Nanobody variants against a Roseateles STAS domain-containing protein

Target sequence: MAETNAELFSLTMGPEMTISQAADIHGLLLETVGRLNGGLSLDLSAVSDFDSTGIQLLLATHKTMQERAAEFRLHEPSKVVLSALQCYGLDANLQSLGQASASED

Starting nanobody sequence: EVQLVESGGGLVQPGRSLTLSCAASGFTTSDYYMGWYRQAPGKQRELVAAIIVQNTIYADSVKGRFTISRDNAKNSIYLQMNSLRPEDTALYYCAAEAPRDFENMYWGQGTQVTVSS

This is the structural model for those sequences.
Amino acid sequence: MAETNAELFSLTMGPEMTISQAADIHGLLLETVGRLNGGLSLDLSAVSDFDSTGIQLLLATHKTMQERAAEFRLHEPSKVVLSALQCYGLDANLQSLGQASASED
Amino acid sequence: EVQLVESGGGLVQPGRSLTLSCAASGFTTSDYYMGWYRQAPGKQRELVAAIIVQNTIYADSVKGRFTISRDNAKNSIYLQMNSLRPEDTALYYCAAEAPRDFENMYWGQGTQVTVSS
């Protein structure tokens, strides 16, 4: 089965992706992924607070999109998000996100 | 009775703008995920934009050109469509969906948007 549409959908995240927002962000991501017929691009440009919960949410979403054979991209990560990704980017689990985060020119 | 009534479609030249409106009755739009879908002839209906909780989602093909909004006082949602292109030609539908309930999706009758020179 091929992804013939190739449509990406953009969801704007933030400003906070931290433990205090975890349940709300998790619910948003579940409801969003459940309704898409295509790939997901998370716009991270407005994220000003980001912690390890944010990393866990990104990893979980990536896994779900992989299971659906759908594209998952991180668009315009802010400095706080980039710093967190770099901190974890040498981990084997975070390297599976590299293909989604590396294309921004 | 749940009803969604779209309006604002029409024939326009490329590069022009339109605003679509969707008036809801029988429910409160802030309690639902609201969205705009479109269907071009011979194609499947596709999501264009949605409001889920307080966040907006856009198809990548319309991001930056289209803006979805909600007016709770009028129990309505809108789609501002700028820089219209011929490929935006479609029948546009307003839709409402209850959180965590994929079985109860409500649709309007649609409003036609045709972009042609």

The site spans a target strand, Leu8 to Thr12, and a helical face bearing Leu28, Glu31, Thr32 and Arg35. The binder's Tyr58 and Asp60 pair with the strand through backbone hydrogen bonds, while its CDR loops cover the helix and its Glu97 forms a salt bridge with target Arg35.

All structures and binding outcomes here are model predictions, and none comes from an assay. Numbering is sequential along each chain rather than by an antibody scheme. Substitutions are always in the binder, and each design is compared with the baseline, the best design so far.

Design 1. Tyr33→Phe in CDR1 comes with Phe102→Tyr in CDR3. Tyr33 rests against target Glu31 and Arg35, and Phe102 against target Gly34 and Arg35. The result is a poorer predicted binder. No reliable pose emerges, so the effects of removing one hydroxyl and adding another cannot be separated.

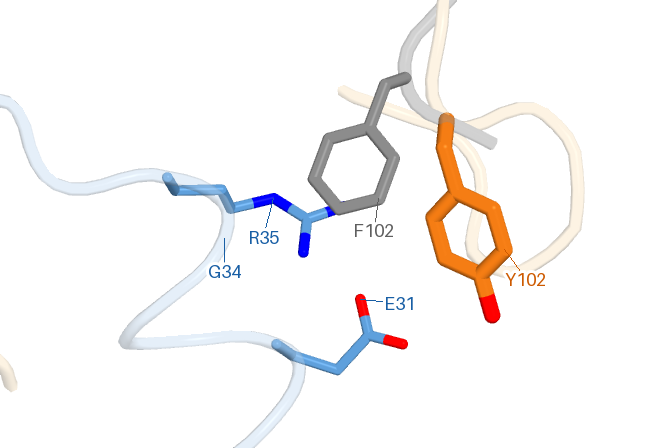
Phe102→Tyr, laid onto the earlier design's pose near target Glu31, Gly34 and Arg35, with the old side chain gray, the new one orange and target residues blue. The close-ups each come from a single predicted structure, whose polar contacts are dashed; the discussion ignores those that don't recur across predictions.

Design 2. Asn55→Thr changes a CDR2 residue that hydrogen-bonds to the backbone of target Thr12 and touches target Leu28. The substitution is predicted to be harmful. Its placement is uncertain, but a short side chain that branches near the backbone may fit poorly between strand and helix.

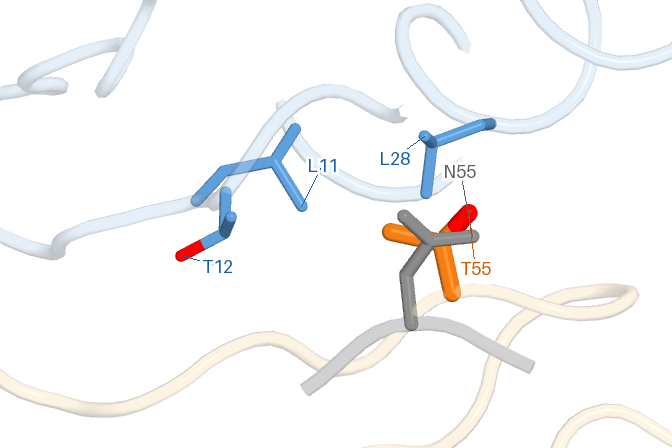
Asn55→Thr beside target Leu11, Thr12 and Leu28.

Design 3. Tyr33→Trp enlarges the ring lying against target Glu31 and Arg35. This is a much better predicted binder and becomes the baseline. Trp33 stays on target Arg35, and Phe102 now reaches target Glu31, although Ile52, Ile57 and Lys63 lose their respective contacts with target Leu28, Thr32 and Asp43. The broad, electron-rich indole plausibly offers arginine a better surface.

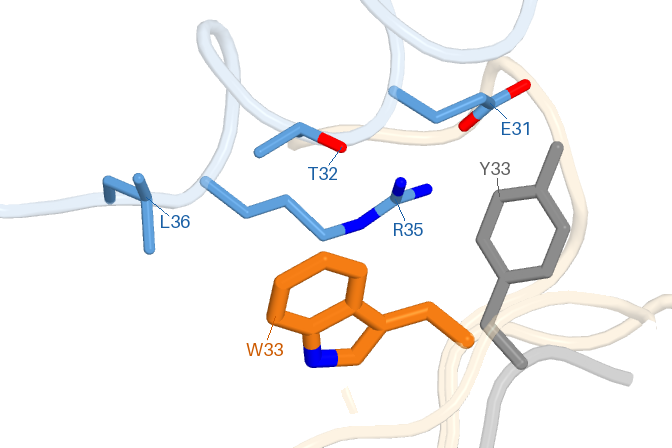
Tyr33→Trp with target Glu31, Thr32, Arg35 and Leu36.

Design 4. Asn55→Val is paired with Thr56→Leu. Asn55 bonds to the target's Thr12 backbone, while Thr56 only grazes the strand. Predicted binding is much poorer. Val55 exchanges the hydrogen bond for contact with target Leu11, Leu56 remains peripheral, and Ile52 and Ile57 regain their helix contacts. The added packing does not explain the decline; valine may share threonine's awkward branching.

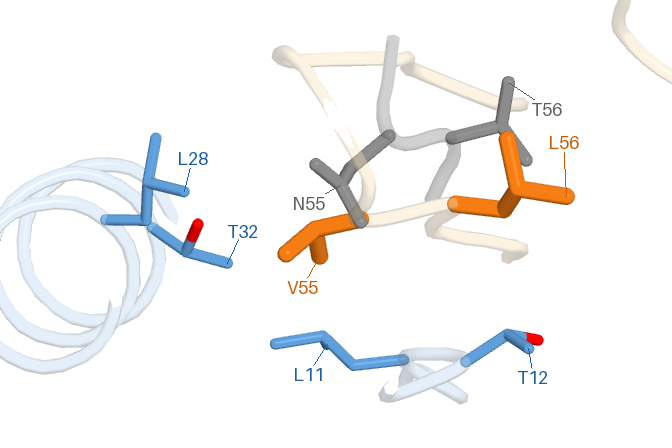
Asn55→Val and Thr56→Leu near target Leu11, Thr12, Leu28 and Thr32.

Design 5. Asn55→Ser and Asp101→Tyr alter, respectively, the contact with target Thr12 and Leu28 and a backbone hydrogen-bond partner of target Arg35. Together they are predicted to be very harmful. The complex cannot be modelled with confidence. Serine may be too short, or tyrosine may disturb CDR3.

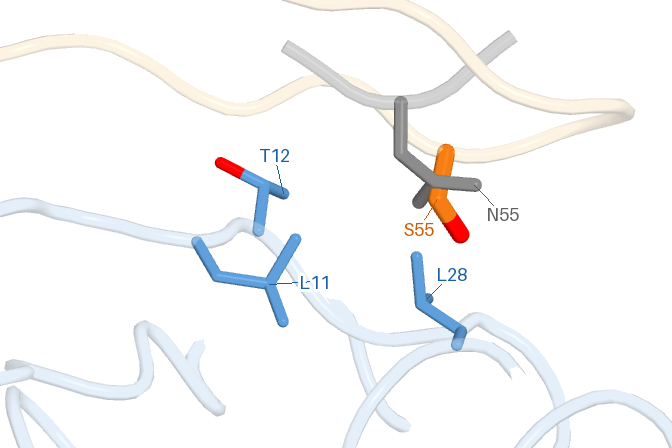
Asn55→Ser with target Leu11, Thr12 and Leu28.

Design 6. Trp33→Asp replaces the ring on target Arg35, and Tyr58→His changes a residue whose backbone pairs with target Ser10. This is a far poorer predicted binder. His58 keeps the pairing, and Asp60 replaces Lys63 in hydrogen-bonding to target Ser10. Asp33 forms a salt bridge with target Arg35 but sits near the like charge of target Glu31. Repulsion and lost aromatic surface may outweigh the new bridge.

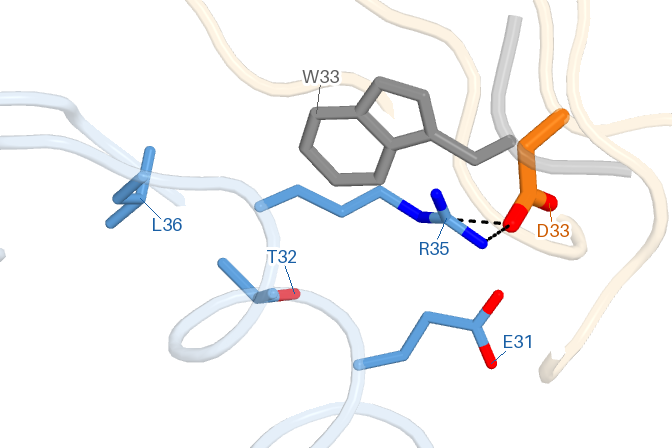
Trp33→Asp among target Glu31, Thr32, Arg35 and Leu36.

Design 7. Arg100→Gly removes the side chain of a residue whose backbone hydrogen-bonds to target Glu31. The change is predicted to be strongly harmful, and no dependable pose results. Glycine could in principle make the same bond, but its flexibility may leave CDR3 less well organized.

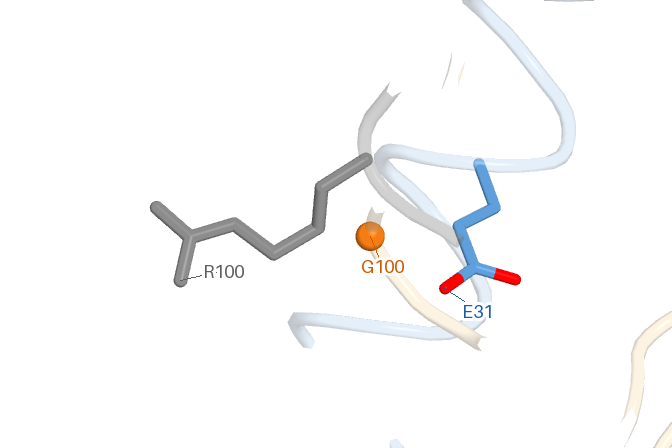
Arg100→Gly beside target Glu31.

Design 8. Ala98→Leu adds bulk where the CDR3 backbone bonds to target Arg35. The design is a much poorer predicted binder. Its contacts are unresolved, though leucine may crowd the loop out of shape.

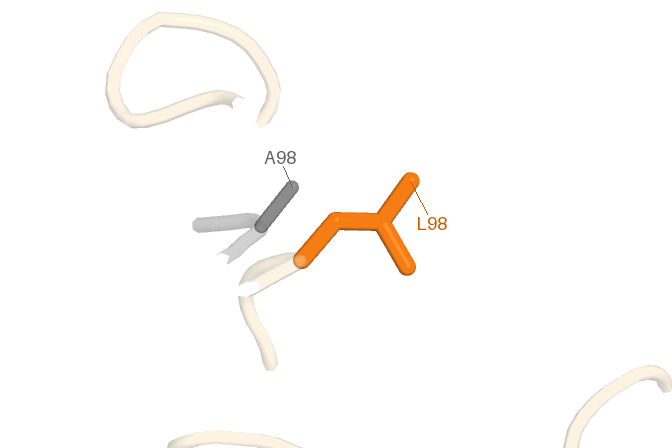
Ala98→Leu, with no target residue near enough to draw.

Design 9. Asn55→Tyr puts a ring in place of the amide that bonds to target Thr12 and touches target Leu28. It is predicted to be helpful and joins Trp33 in the baseline. Tyr55 gives up the hydrogen bond but still lies against target Leu28. That bond is evidently dispensable in the model, perhaps because a ring covers the leucine better than small side chains do.

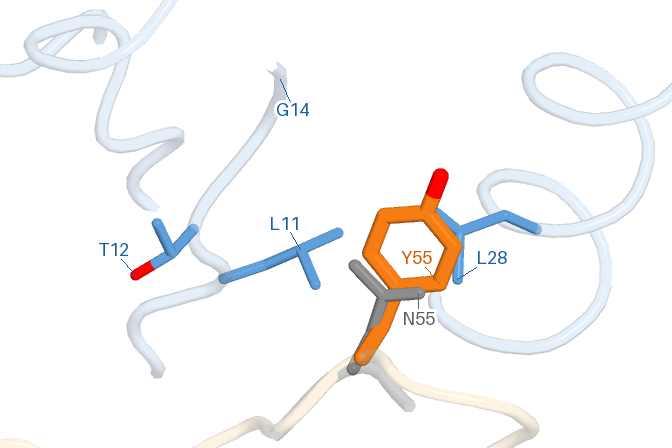
Asn55→Tyr with target Leu11, Thr12, Gly14 and Leu28.

Design 10. Ala98→Val adds two methyl groups to a residue whose backbone bonds to target Arg35. Predicted binding falls sharply, with no trustworthy placement. Taken with the leucine result, this suggests little room beyond alanine.

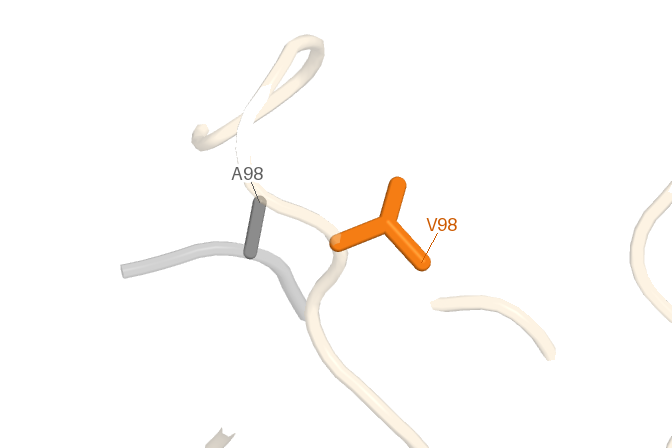
Ala98→Val, with no target residue in drawing range.

Design 11. Thr56→Ile, at the fringe of the target strand, accompanies Arg100→Gly, at the backbone bond to target Glu31. The pair is predicted to be very harmful, and the binding geometry is unclear. Glycine alone is damaging in design 7, so little can be inferred about Ile56.

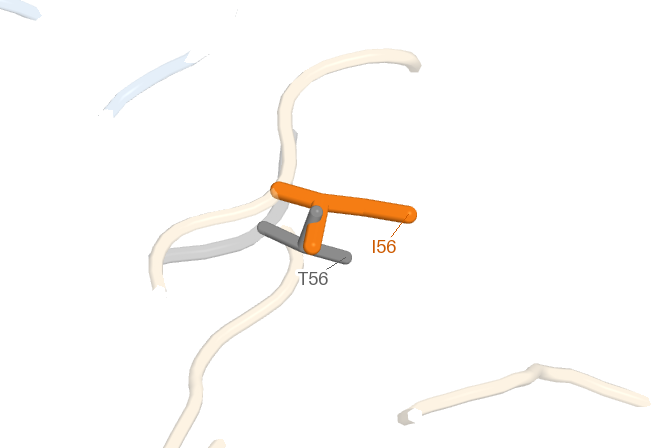
Thr56→Ile, with no target residue close enough to show.

Design 12. Asp101→Asn neutralizes a residue that meets target Arg35 through its backbone. This gives a poorer predicted binder. The bond persists, and Thr56 gains a backbone pairing with target Thr12, so the contacts do not account for the loss.

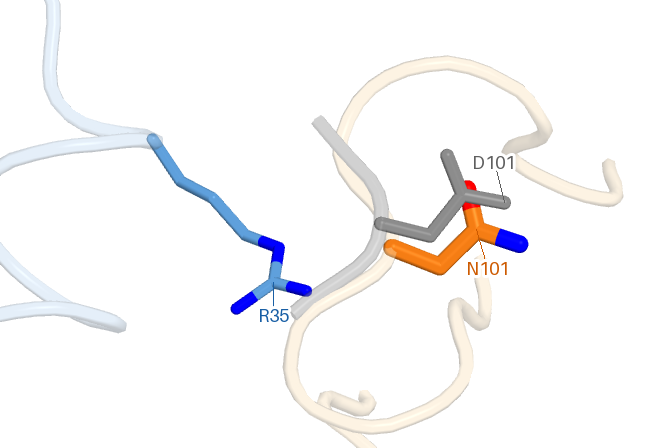
Asp101→Asn beside target Arg35.

Design 13. Trp33→Phe shrinks the aromatic surface against target Arg35. The substitution is predicted to do considerable harm. There is no credible pose to inspect, but the result fits a preference for indole over a single ring.

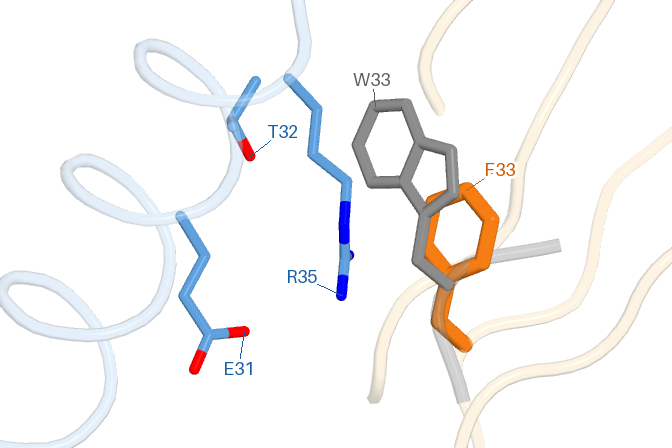
Trp33→Phe with target Glu31, Thr32 and Arg35.

Design 14. Thr56→Gln is combined with Ile57→Lys. Thr56 hardly meets the target, whereas Ile57 nestles among target Phe9, Leu11 and Thr32. The design is a far poorer predicted binder, and its position on the target is uncertain. A charge in this largely nonpolar patch is a likely cost, although lysine is not tested alone.

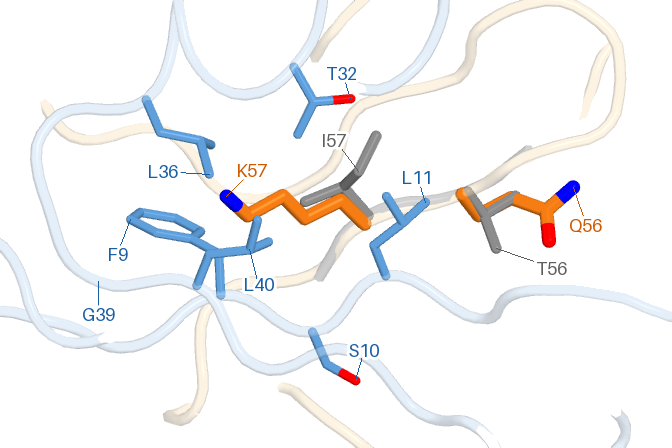
Ile57→Lys and Thr56→Gln, laid onto the earlier design's pose near target Phe9, Ser10, Leu11 and Thr32.

Design 15. Phe102→Lys replaces a ring spanning target Glu31, Gly34 and Arg35. It is predicted to be severely harmful. Lys102 makes a salt bridge with target Glu31, but the ring's packing disappears, as do the backbone hydrogen bonds from Ala98, Arg100 and Asp101 to the helix. Phenylalanine probably seats the whole loop.

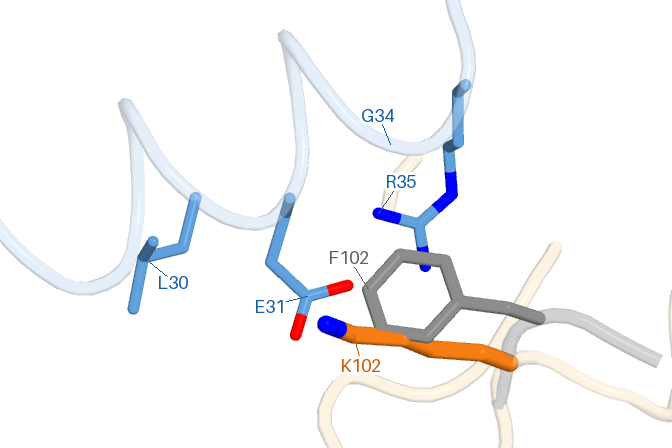
Phe102→Lys near target Leu30, Glu31, Gly34 and Arg35.

Design 16. Ile52→Val trims a side chain touching target Glu31, while Ile57→Phe enlarges the one on target Phe9, Leu11 and Thr32. A much poorer predicted binder results, without a reliable pose. Lost packing at 52 or crowding at 57 could be responsible.

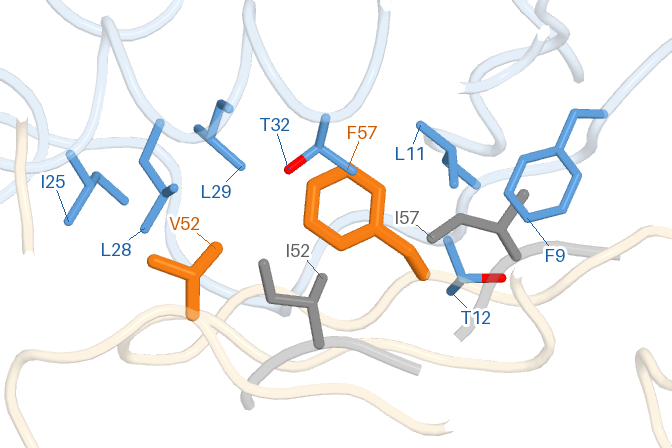
Ile52→Val and Ile57→Phe with target residues including Phe9, Leu11, Leu28 and Thr32.

Design 17. Pro99→Arg and Asp101→Gln both fall in CDR3. Pro99 only brushes target Glu31 and Arg35, and the Asp101 backbone bonds to the latter. The pair is predicted to be helpful, and both enter the baseline. Arg99 lies against target Glu31 and forms a salt bridge with it, while Gln101 preserves the backbone bond. The new charge pair is a plausible reason, though neither substitution is isolated.

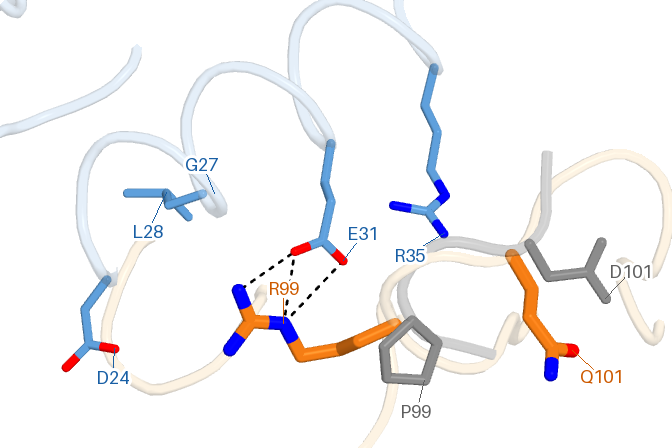
Pro99→Arg and Asp101→Gln with target Asp24, Gly27, Leu28, Glu31 and Arg35.

Design 18. Ile57→Leu reshapes the side chain on target Phe9, Leu11 and Thr32, and Arg99→Pro reverts the residue paired with target Glu31. This is a poorer predicted binder. Leu57 keeps the same partners, but the salt bridge is gone and Tyr55 loses a contact it has in the baseline with target Leu11. This fits a useful role for Arg99, though Leu57 may contribute to the decline.

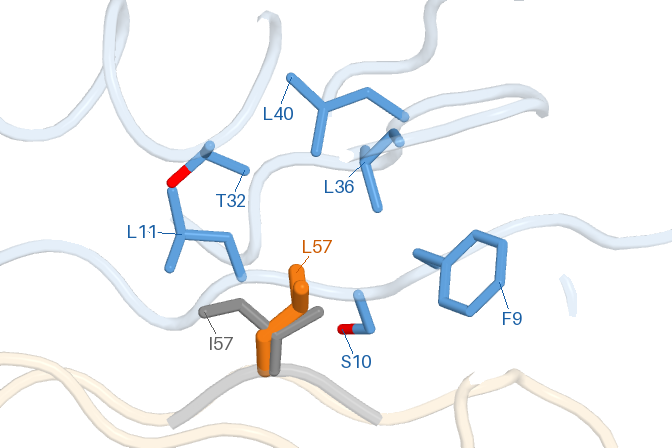
Ile57→Leu near target Phe9, Leu11, Thr32 and Leu36.

Design 19. Trp33→Phe is made on the current baseline, where the indole touches target Thr32 and Arg35. Predicted binding is much poorer. Phe33 keeps only the arginine contact, and Tyr55, Arg100 and Phe102 lose their respective contacts with target Leu11, Glu31 and Gly34. The larger ring seems to support the fit of neighboring loops.

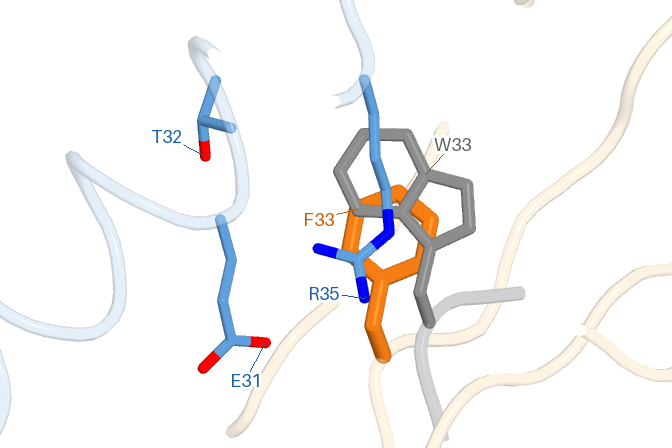
Trp33→Phe beside target Glu31, Thr32 and Arg35.

Design 17 is the best overall. It carries Tyr33→Trp, Asn55→Tyr, Pro99→Arg and Asp101→Gln, has a confidently modelled interface, and is a far better predicted binder than the start.

Final sequence: EVQLVESGGGLVQPGRSLTLSCAASGFTTSDYWMGWYRQAPGKQRELVAAIIVQYTIYADSVKGRFTISRDNAKNSIYLQMNSLRPEDTALYYCAAEARRQFENMYWGQGTQVTVSS

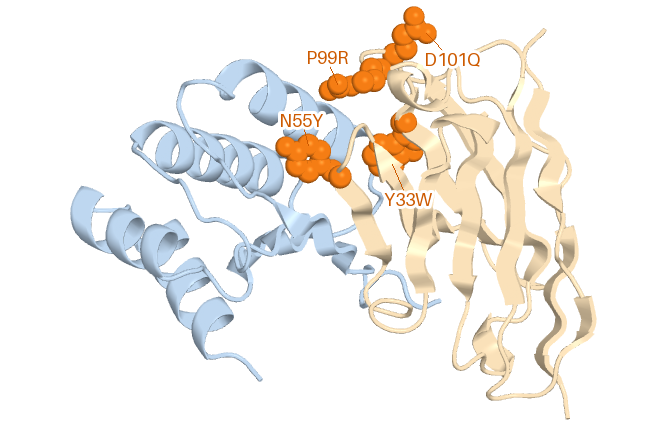
The whole final complex, with the target pale blue, the binder pale orange and side chains that differ from the start as orange spheres.

The predictions favor aromatic cover over the target helix: Trp33 on target Thr32 and Arg35, Phe102 across target Glu31, Gly34 and Arg35, and Tyr55 on target Leu28 and the strand's Leu11. Nonpolar Ile52 and Ile57 complete the packing. Along the target strand, the best design retains the backbone pairing of Tyr58 and Asp60, with Leu47 and Ala59 against target Phe9.

In CDR3, the predictions favor a small Ala98 and the combination of Arg99 with Gln101. Glu97 and Arg99 complement the charges of target Arg35 and Glu31, while the loop backbone hydrogen-bonds to both. They disfavor a smaller ring at 33, bulk at 98, glycine at 100 and short side chains such as threonine at 55. Lysine or phenylalanine at 57 also looks unfavorable, though only paired substitutions test them. Salt bridges appear useful where they supplement aromatic packing, and the designs that trade a ring for one are much poorer predicted binders.